Researcher: The target is a helix-turn-helix DNA binding domain protein: MTTITARPLHVIADEIKRDWAKPYYGAVPYLDAMAALGDIDERYGCDSAESIVLHFLANSGTWRGAVARRIKKELTEILG

The starting antibody Fv, numbered sequentially along each chain, is: VH: QVQLVQSGAEVKKPGSSVKVSCKASGYKLRDSFIHWVRQAPGQGLEWMGEIFVWLDYTDYNQRFKGRVTITADESTSTAYMELSSLRSEDTAVYYCARALFQNPIYFDIWGQGTLVTVSS VL: DIVMTQTPLSLSVTPGQPASISCRSSQSLFSIFPGDLLHWYLQKPGQSPQLLIYEASKRASGVPDRFSGSGSGTDFTLKISRVEAEDVGVYYCMQGKQRRRTFGQGTKLEIK

Here is the predicted structure of the unmutated complex.
Amino acid sequence: MTTITARPLHVIADEIKRDWAKPYYGAVPYLDAMAALGDIDERYGCDSAESIVLHFLANSGTWRGAVARRIKKELTEILG
Amino acid sequence: QVQLVQSGAEVKKPGSSVKVSCKASGYKLRDSFIHWVRQAPGQGLEWMGEIFVWLDYTDYNQRFKGRVTITADESTSTAYMELSSLRSEDTAVYYCARALFQNPIYFDIWGQGTLVTVSS
Amino acid sequence: DIVMTQTPLSLSVTPGQPASISCRSSQSLFSIFPGDLLHWYLQKPGQSPQLLIYEASKRASGVPDRFSGSGSGTDFTLKISRVEAEDVGVYYCMQGKQRRRTFGQGTKLEIK
Repeated sequence: MTTITARPLHVIADEIKRDWAKPYYGAVPYLDAMAALGDIDERYGCDSAESIVLHFLANSGTWRGAVARRIKKELTEILG
Repeated sequence: QVQLVQSGAEVKKPGSSVKVSCKASGYKLRDSFIHWVRQAPGQGLEWMGEIFVWLDYTDYNQRFKGRVTITADESTSTAYMELSSLRSEDTAVYYCARALFQNPIYFDIWGQGTLVTVSS
Repeated sequence: DIVMTQTPLSLSVTPGQPASISCRSSQSLFSIFPGDLLHWYLQKPGQSPQLLIYEASKRASGVPDRFSGSGSGTDFTLKISRVEAEDVGVYYCMQGKQRRRTFGQGTKLEIK
């Protein structure tokens, strides 16, 4: 099995936006911030990318389906 | 009503382990973070770690690295904190506290506390 | 880690008089989601801590309006306009900016 390097957060955010057409209101600010980020070690202004991803996940409970399960797992692995 | 109910007081010997339970009622445990905070006698509050319950994602205070394990069992609506290699300075009241996903930045509900006494 | 420093560490207040507690952080607690992530807890004697103020200035449910929080960035204040006997206990500030939470040392409030 080939080891896969983590995708940039903005690439993941684009896929989220395509699959979750009407995101829960509380997730939107974090999803938009992810769209401006690459590496989990980056910062979005005074906030860490790690905090943004964690808060997106905390607000993603109504996003369901196979794509949602896969991406939530991917983000959890990025958080480490 | 929403509450967190912890297991009873424990007396332990140095070098042993303790596992404190925190049972959630009135809401689904999986919809929250559970934090663990301790308070030595006459002292302030010290954050030990957290679990994002449905992700099974944990983060620990480095002071406890290697000695603390936080877990959750959604089927019983119970979170656990296990502290190993106990020392007399681990004598404290141990609290669990909830942070809801929509407001994960502060703790809105605390358990009643569990006194753990490590006899020397 | 963000260090939280409270002053004073102890207060003795005549009933009906105001009280003020300061909390200073070693780093800015401002977040664009949605502001200053500084929280105040009260631990009454023999009880677990309870939330008083979140996000620097917002009162938790059931907290009397004689409690107010203010401040931004690194300097924060909790005020009690008229101290009552039920306000006795230890007040803690906590930062929520980092996932690894840290608390101030606590301020013990007593009635004269």

Modeller: The structures and binding effects we discuss are inferred by computation, not observed.

Researcher: What does heavy F101->N do? The phenylalanine, in CDR-H3, rests against target A58.

Modeller: Predicted affinity increases sharply, and this mutant becomes the running best. Asparagine still packs against A58, so this spot on the target helix probably suits a compact polar group better than a bulky ring.

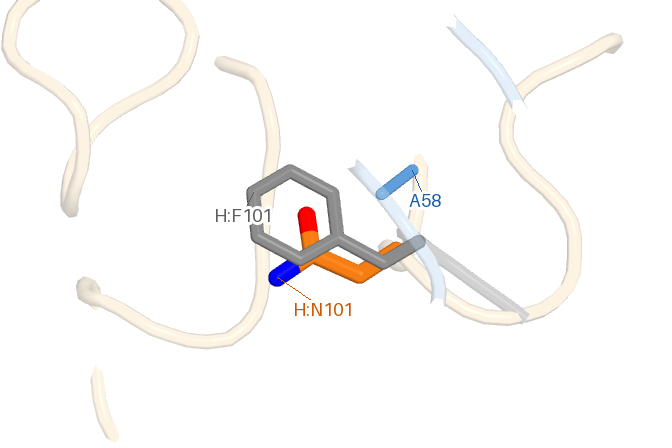
Heavy F101->N beside target A58, with the old side chain gray, the new one orange and the target blue. These views use one predicted model apiece and draw its polar contacts as dashes; some don't hold up in repeat predictions, and the text doesn't count them.

Researcher: Heavy Y57 in CDR-H2 now touches target T76 and L79 and hydrogen-bonds to the backbone of G80. What about adding Y57->L?

Modeller: That increases predicted affinity, so it joins the running best. Leucine gives up the hydrogen bond but keeps both T76 and L79. Nonpolar fit against this helix seems to matter more than the bond to G80.

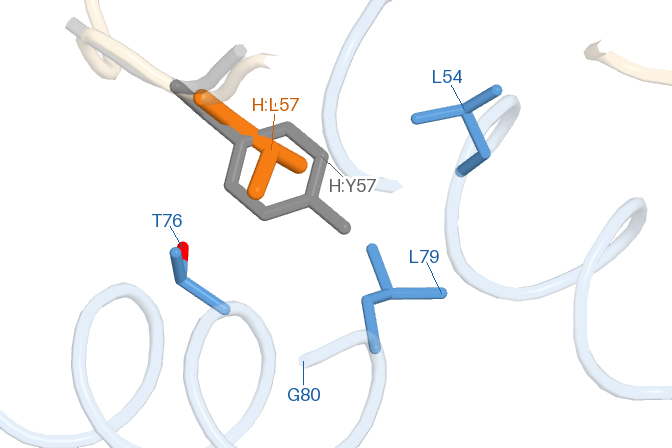
Heavy Y57->L with target L54, T76, L79 and G80.

Researcher: Back at heavy N101, which sits against target A58, how does N101->M compare?

Modeller: Predicted affinity decreases, and asparagine stays. Methionine only grazes A58, suggesting that its longer, flexible chain settles poorly there.

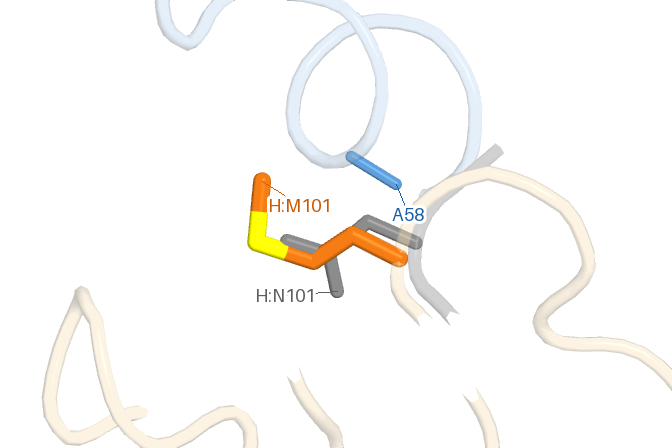
Heavy N101->M beside target A58.

Researcher: And heavy N101->R, at that same contact with target A58?

Modeller: It brings a large decrease in predicted affinity and is set aside. Arginine packs against A58 and hydrogen-bonds to its backbone, so the contacts alone don't explain the loss. Size may be the common problem, since phenylalanine, methionine and arginine all trail the smaller asparagine.

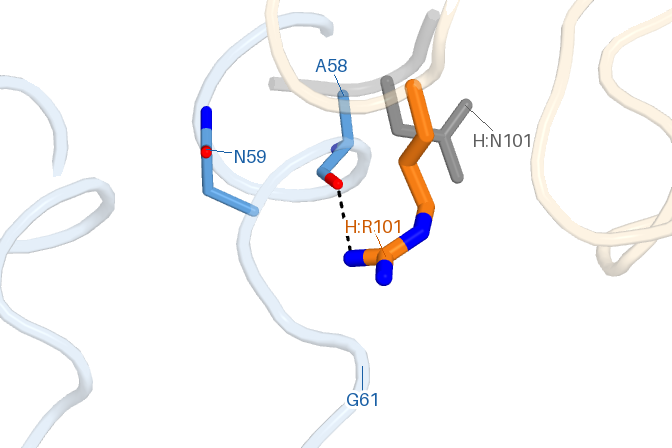
Heavy N101->R with target A58, N59 and G61.

Researcher: Light K97 in CDR-L3 hydrogen-bonds to the backbone of target C46 and lies near R43, another positive charge. What happens with K97->A?

Modeller: Predicted affinity decreases, so lysine remains. Alanine makes only a glancing contact with target D47. Light F30 also loses target C46, and heavy W54 loses target S60 and G61. The lysine's hydrogen bond may help seat the antibody, outweighing any repulsion from R43.

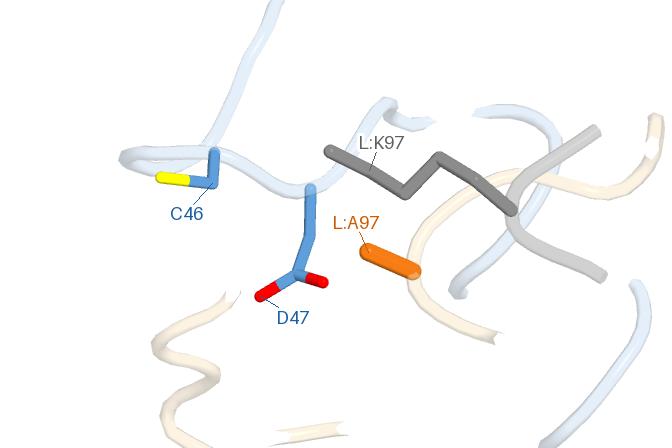
Light K97->A with target C46 and D47.

Researcher: Light S31 in CDR-L1 hydrogen-bonds to target D47. How does S31->R fare?

Modeller: Predicted affinity decreases steeply, and the running best keeps serine. The mutant has no reliable modelled placement, so its contacts can't be read. Arginine could complement an aspartate's charge, but it may be too large beside this target loop.

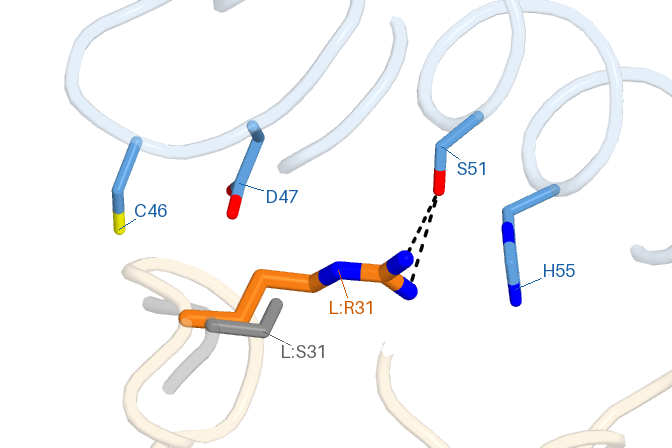
Light S31->R with target C46, D47, S51 and H55.

Researcher: Heavy F52 in CDR-H2 lies against target L54, L57 and A58. What does F52->Y give?

Modeller: A large decrease in predicted affinity, so phenylalanine stays. Here too, the complex can't be modelled with confidence. Tyrosine adds just a hydroxyl, which might crowd this nonpolar helical patch or be buried without a hydrogen-bond partner.

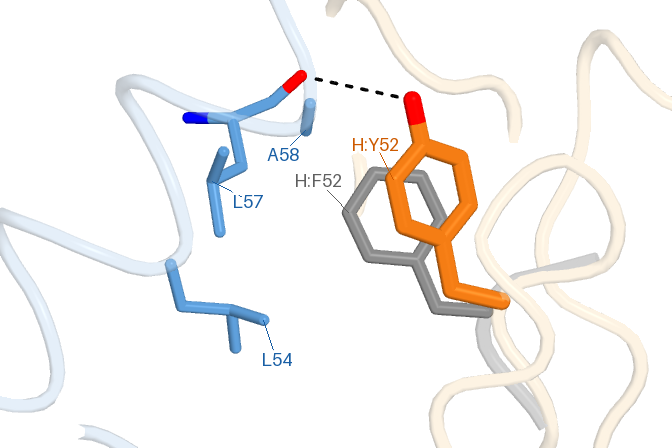
Heavy F52->Y with target L54, L57 and A58.

Researcher: What about heavy L57->T, where leucine touches target T76 and L79?

Modeller: Compared with the running best, predicted affinity decreases, and leucine is retained. Threonine reaches T76 but not L79, and heavy W54 loses target S60. Taken with the tyrosine result, this suggests a preference for an aliphatic side chain long enough to span T76 and L79.

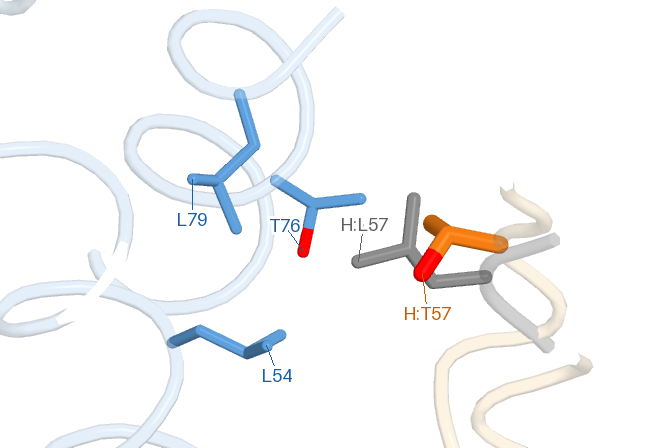
Heavy L57->T with target L54, T76 and L79.

Researcher: Heavy I105 in CDR-H3 only brushes target H55. What follows from I105->Q?

Modeller: Predicted affinity is about the same, and the mutation isn't carried forward. Glutamine forms a hydrogen bond to H55, but that may merely repay the cost of taking both polar groups away from water.

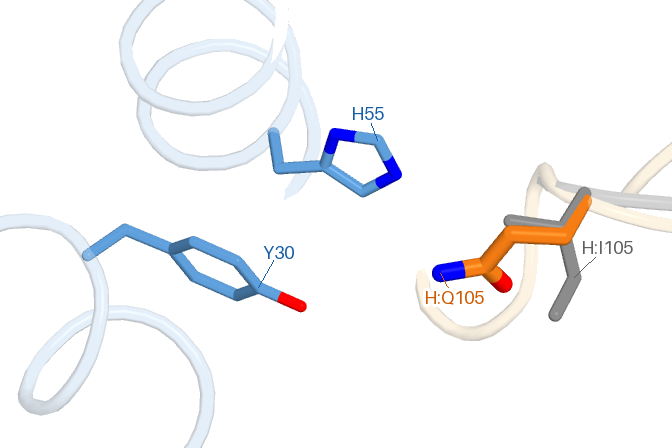
Heavy I105->Q with target Y30 and H55.

Researcher: In the same loop, heavy Q102 has a faint contact with target N59. And Q102->S?

Modeller: It leaves predicted affinity essentially unchanged, so glutamine stays. Serine is just as marginal against N59, and heavy W54 loses target S60. Neither side chain at heavy 102 appears to contribute much.

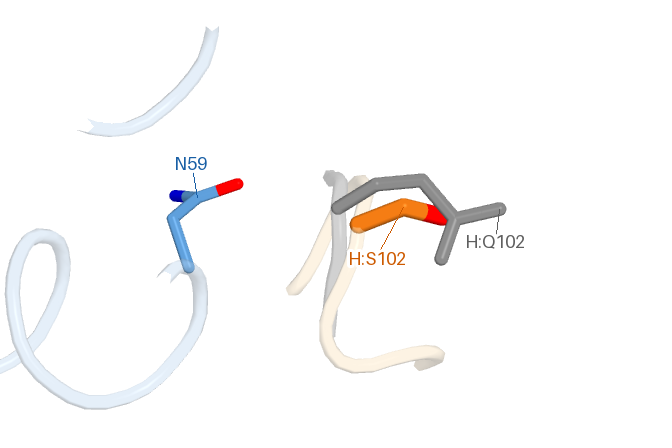
Heavy Q102->S beside target N59.

Researcher: Light P34 in CDR-L1 makes no consistent contact with the target. What does P34->I do?

Modeller: Predicted affinity increases, and the mutation enters the running best alongside heavy N101 and L57. Isoleucine only skims target Y30 and H55, which hardly accounts for the gain. Replacing proline frees the backbone and might let the loop settle better, but that is an inference.

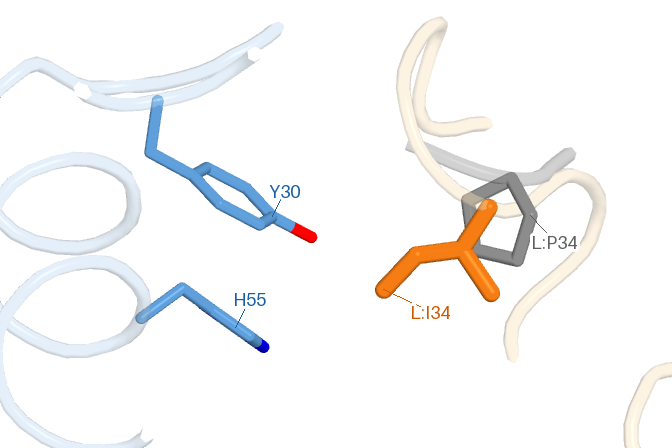
Light P34->I with target Y30 and H55.

Researcher: On that background, light S31 still hydrogen-bonds to target D47. How does S31->K compare?

Modeller: The decrease in predicted affinity is large, so serine stays. Lysine forms a salt bridge with D47, hydrogen-bonds to target S51 and packs against H55, while light I32 gains packing with D47. However, light F30 loses target C46, and light F33 loses target Y44 and D47. The long side chain seems to make its contacts at the expense of its aromatic neighbours.

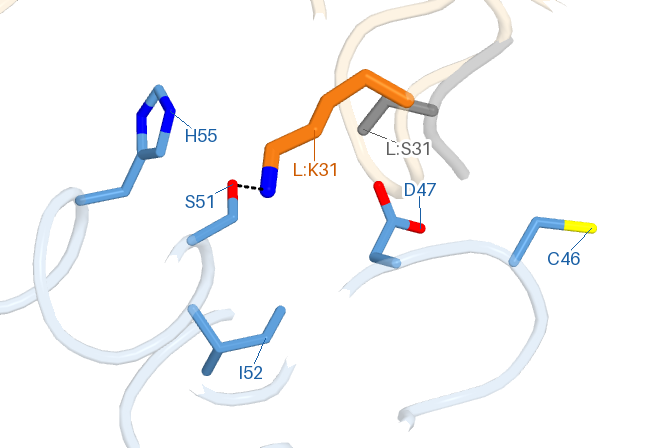
Light S31->K with target C46, D47, S51, I52 and H55.

Researcher: And light S31->T, at the same hydrogen bond to target D47?

Modeller: Predicted affinity decreases, though less than with lysine, and the running best stands. Threonine has a hydroxyl yet loses the bond, only grazing target C46 and D47. Packing against D47 shifts from light F33 to light I32, and heavy N101 loses target A58. All three replacements point to a tight space, where even an added methyl may be too much.

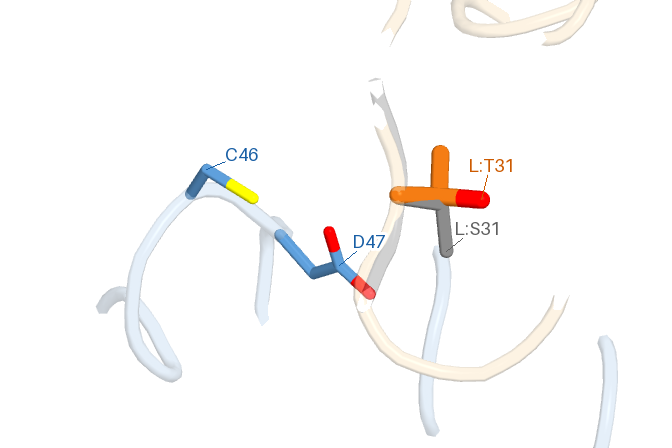
Light S31->T with target C46 and D47.

Researcher: Next door, light I32 touches target Y44, and its backbone hydrogen-bonds to target D47. What about I32->H?

Modeller: There is little change in predicted affinity, and isoleucine is kept. Histidine rests against target C46 instead of Y44 and preserves the backbone bond, which is probably this position's main contribution.

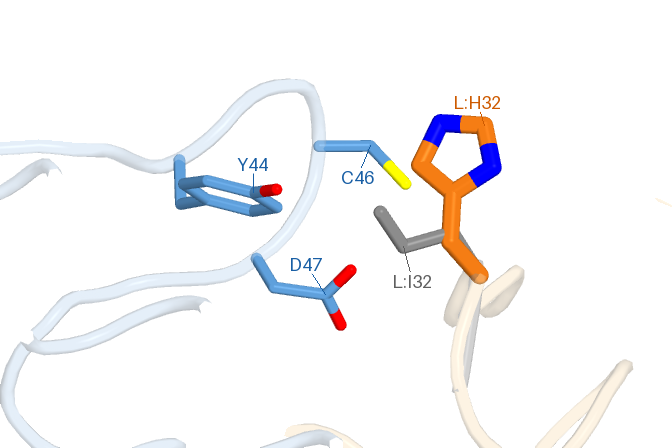
Light I32->H with target Y44, C46 and D47.

Researcher: Heavy W54 in CDR-H2 lies against target S60, G61 and K72. How does W54->E fare?

Modeller: Predicted affinity increases, making this mutant the running best. Glutamate trades the ring's packing for a salt bridge with K72, and heavy L55 gains contact with target T76. A complementary charge apparently suits that lysine better than a broad aromatic surface does.

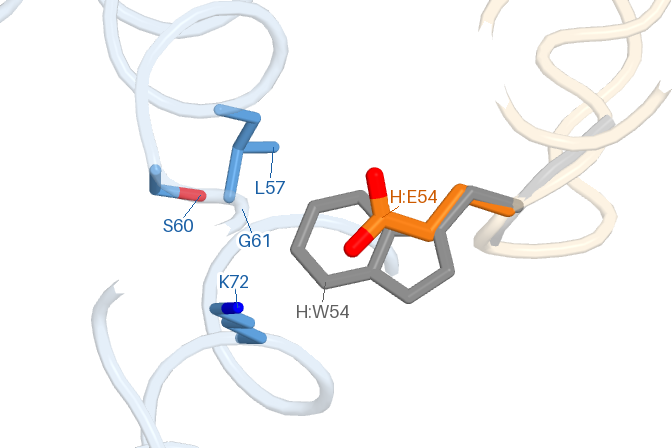
Heavy W54->E with target L57, S60, G61 and K72.

Researcher: Light I32 now has just its backbone hydrogen bond to target D47. What does I32->T give?

Modeller: Predicted affinity holds roughly level, so isoleucine remains. Threonine keeps the backbone bond and adds a side-chain hydrogen bond to D47. With isoleucine, histidine and threonine faring alike, the backbone again seems to be what counts.

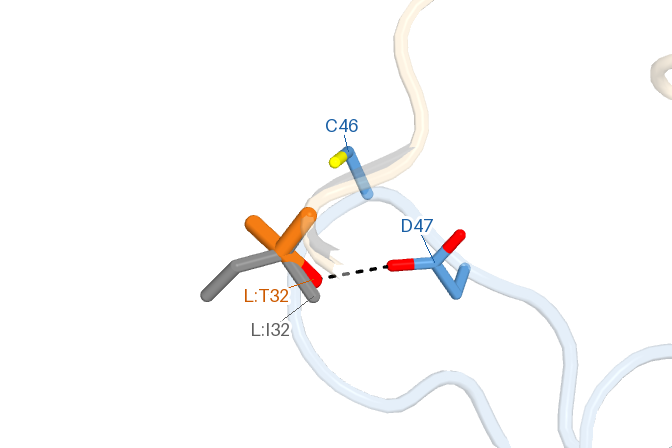
Light I32->T with target C46 and D47.

Researcher: Which design is best overall?

Modeller: It is heavy W54->E + heavy Y57->L + heavy F101->N + light P34->I. Its predicted affinity is far above that of the start, and its interface is modelled with confidence. Its sequence is: VH: QVQLVQSGAEVKKPGSSVKVSCKASGYKLRDSFIHWVRQAPGQGLEWMGEIFVELDLTDYNQRFKGRVTITADESTSTAYMELSSLRSEDTAVYYCARALNQNPIYFDIWGQGTLVTVSS VL: DIVMTQTPLSLSVTPGQPASISCRSSQSLFSIFIGDLLHWYLQKPGQSPQLLIYEASKRASGVPDRFSGSGSGTDFTLKISRVEAEDVGVYYCMQGKQRRRTFGQGTKLEIK

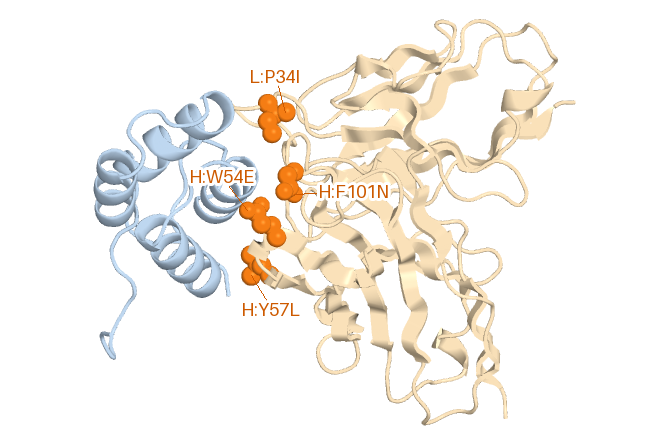
The whole final complex, with the target pale blue, the binder pale orange and the side chains that differ from the start as orange spheres.

Researcher: So what does this target want from a binder?

Modeller: Along the target's helices, the predictions favor nonpolar packing. Heavy F33 covers target L54 and A58, and heavy F52 covers target L57 and A58. Heavy L55 meets target L57, K72 and T76, heavy L57 spans target T76 and L79, and heavy P104 rests on target H55. A compact asparagine is preferred at heavy 101, against target A58. Complementary charges accompany this packing, with heavy E54 paired to target K72 and light R99 to target E50.

At the target loop from R43 to D47, they favor a small serine at light 31 and the backbone of light 32 bonding to D47, with light K97 bonding to the backbone of C46. Aromatic rings flank those bonds: light F30 on target C46, and light F33 among target P29, Y30, A33, Y44, D47 and I52. Isoleucine is preferred to proline at light 34.

The predictions disfavor bulky residues at heavy 101, enlarging light S31, adding a hydroxyl to heavy F52, and shortening heavy L57 or light K97. Heavy 102, heavy 105 and light 32 tolerate the mutations tried, and an extra hydrogen bond at either of the latter two brings no clear increase in predicted affinity.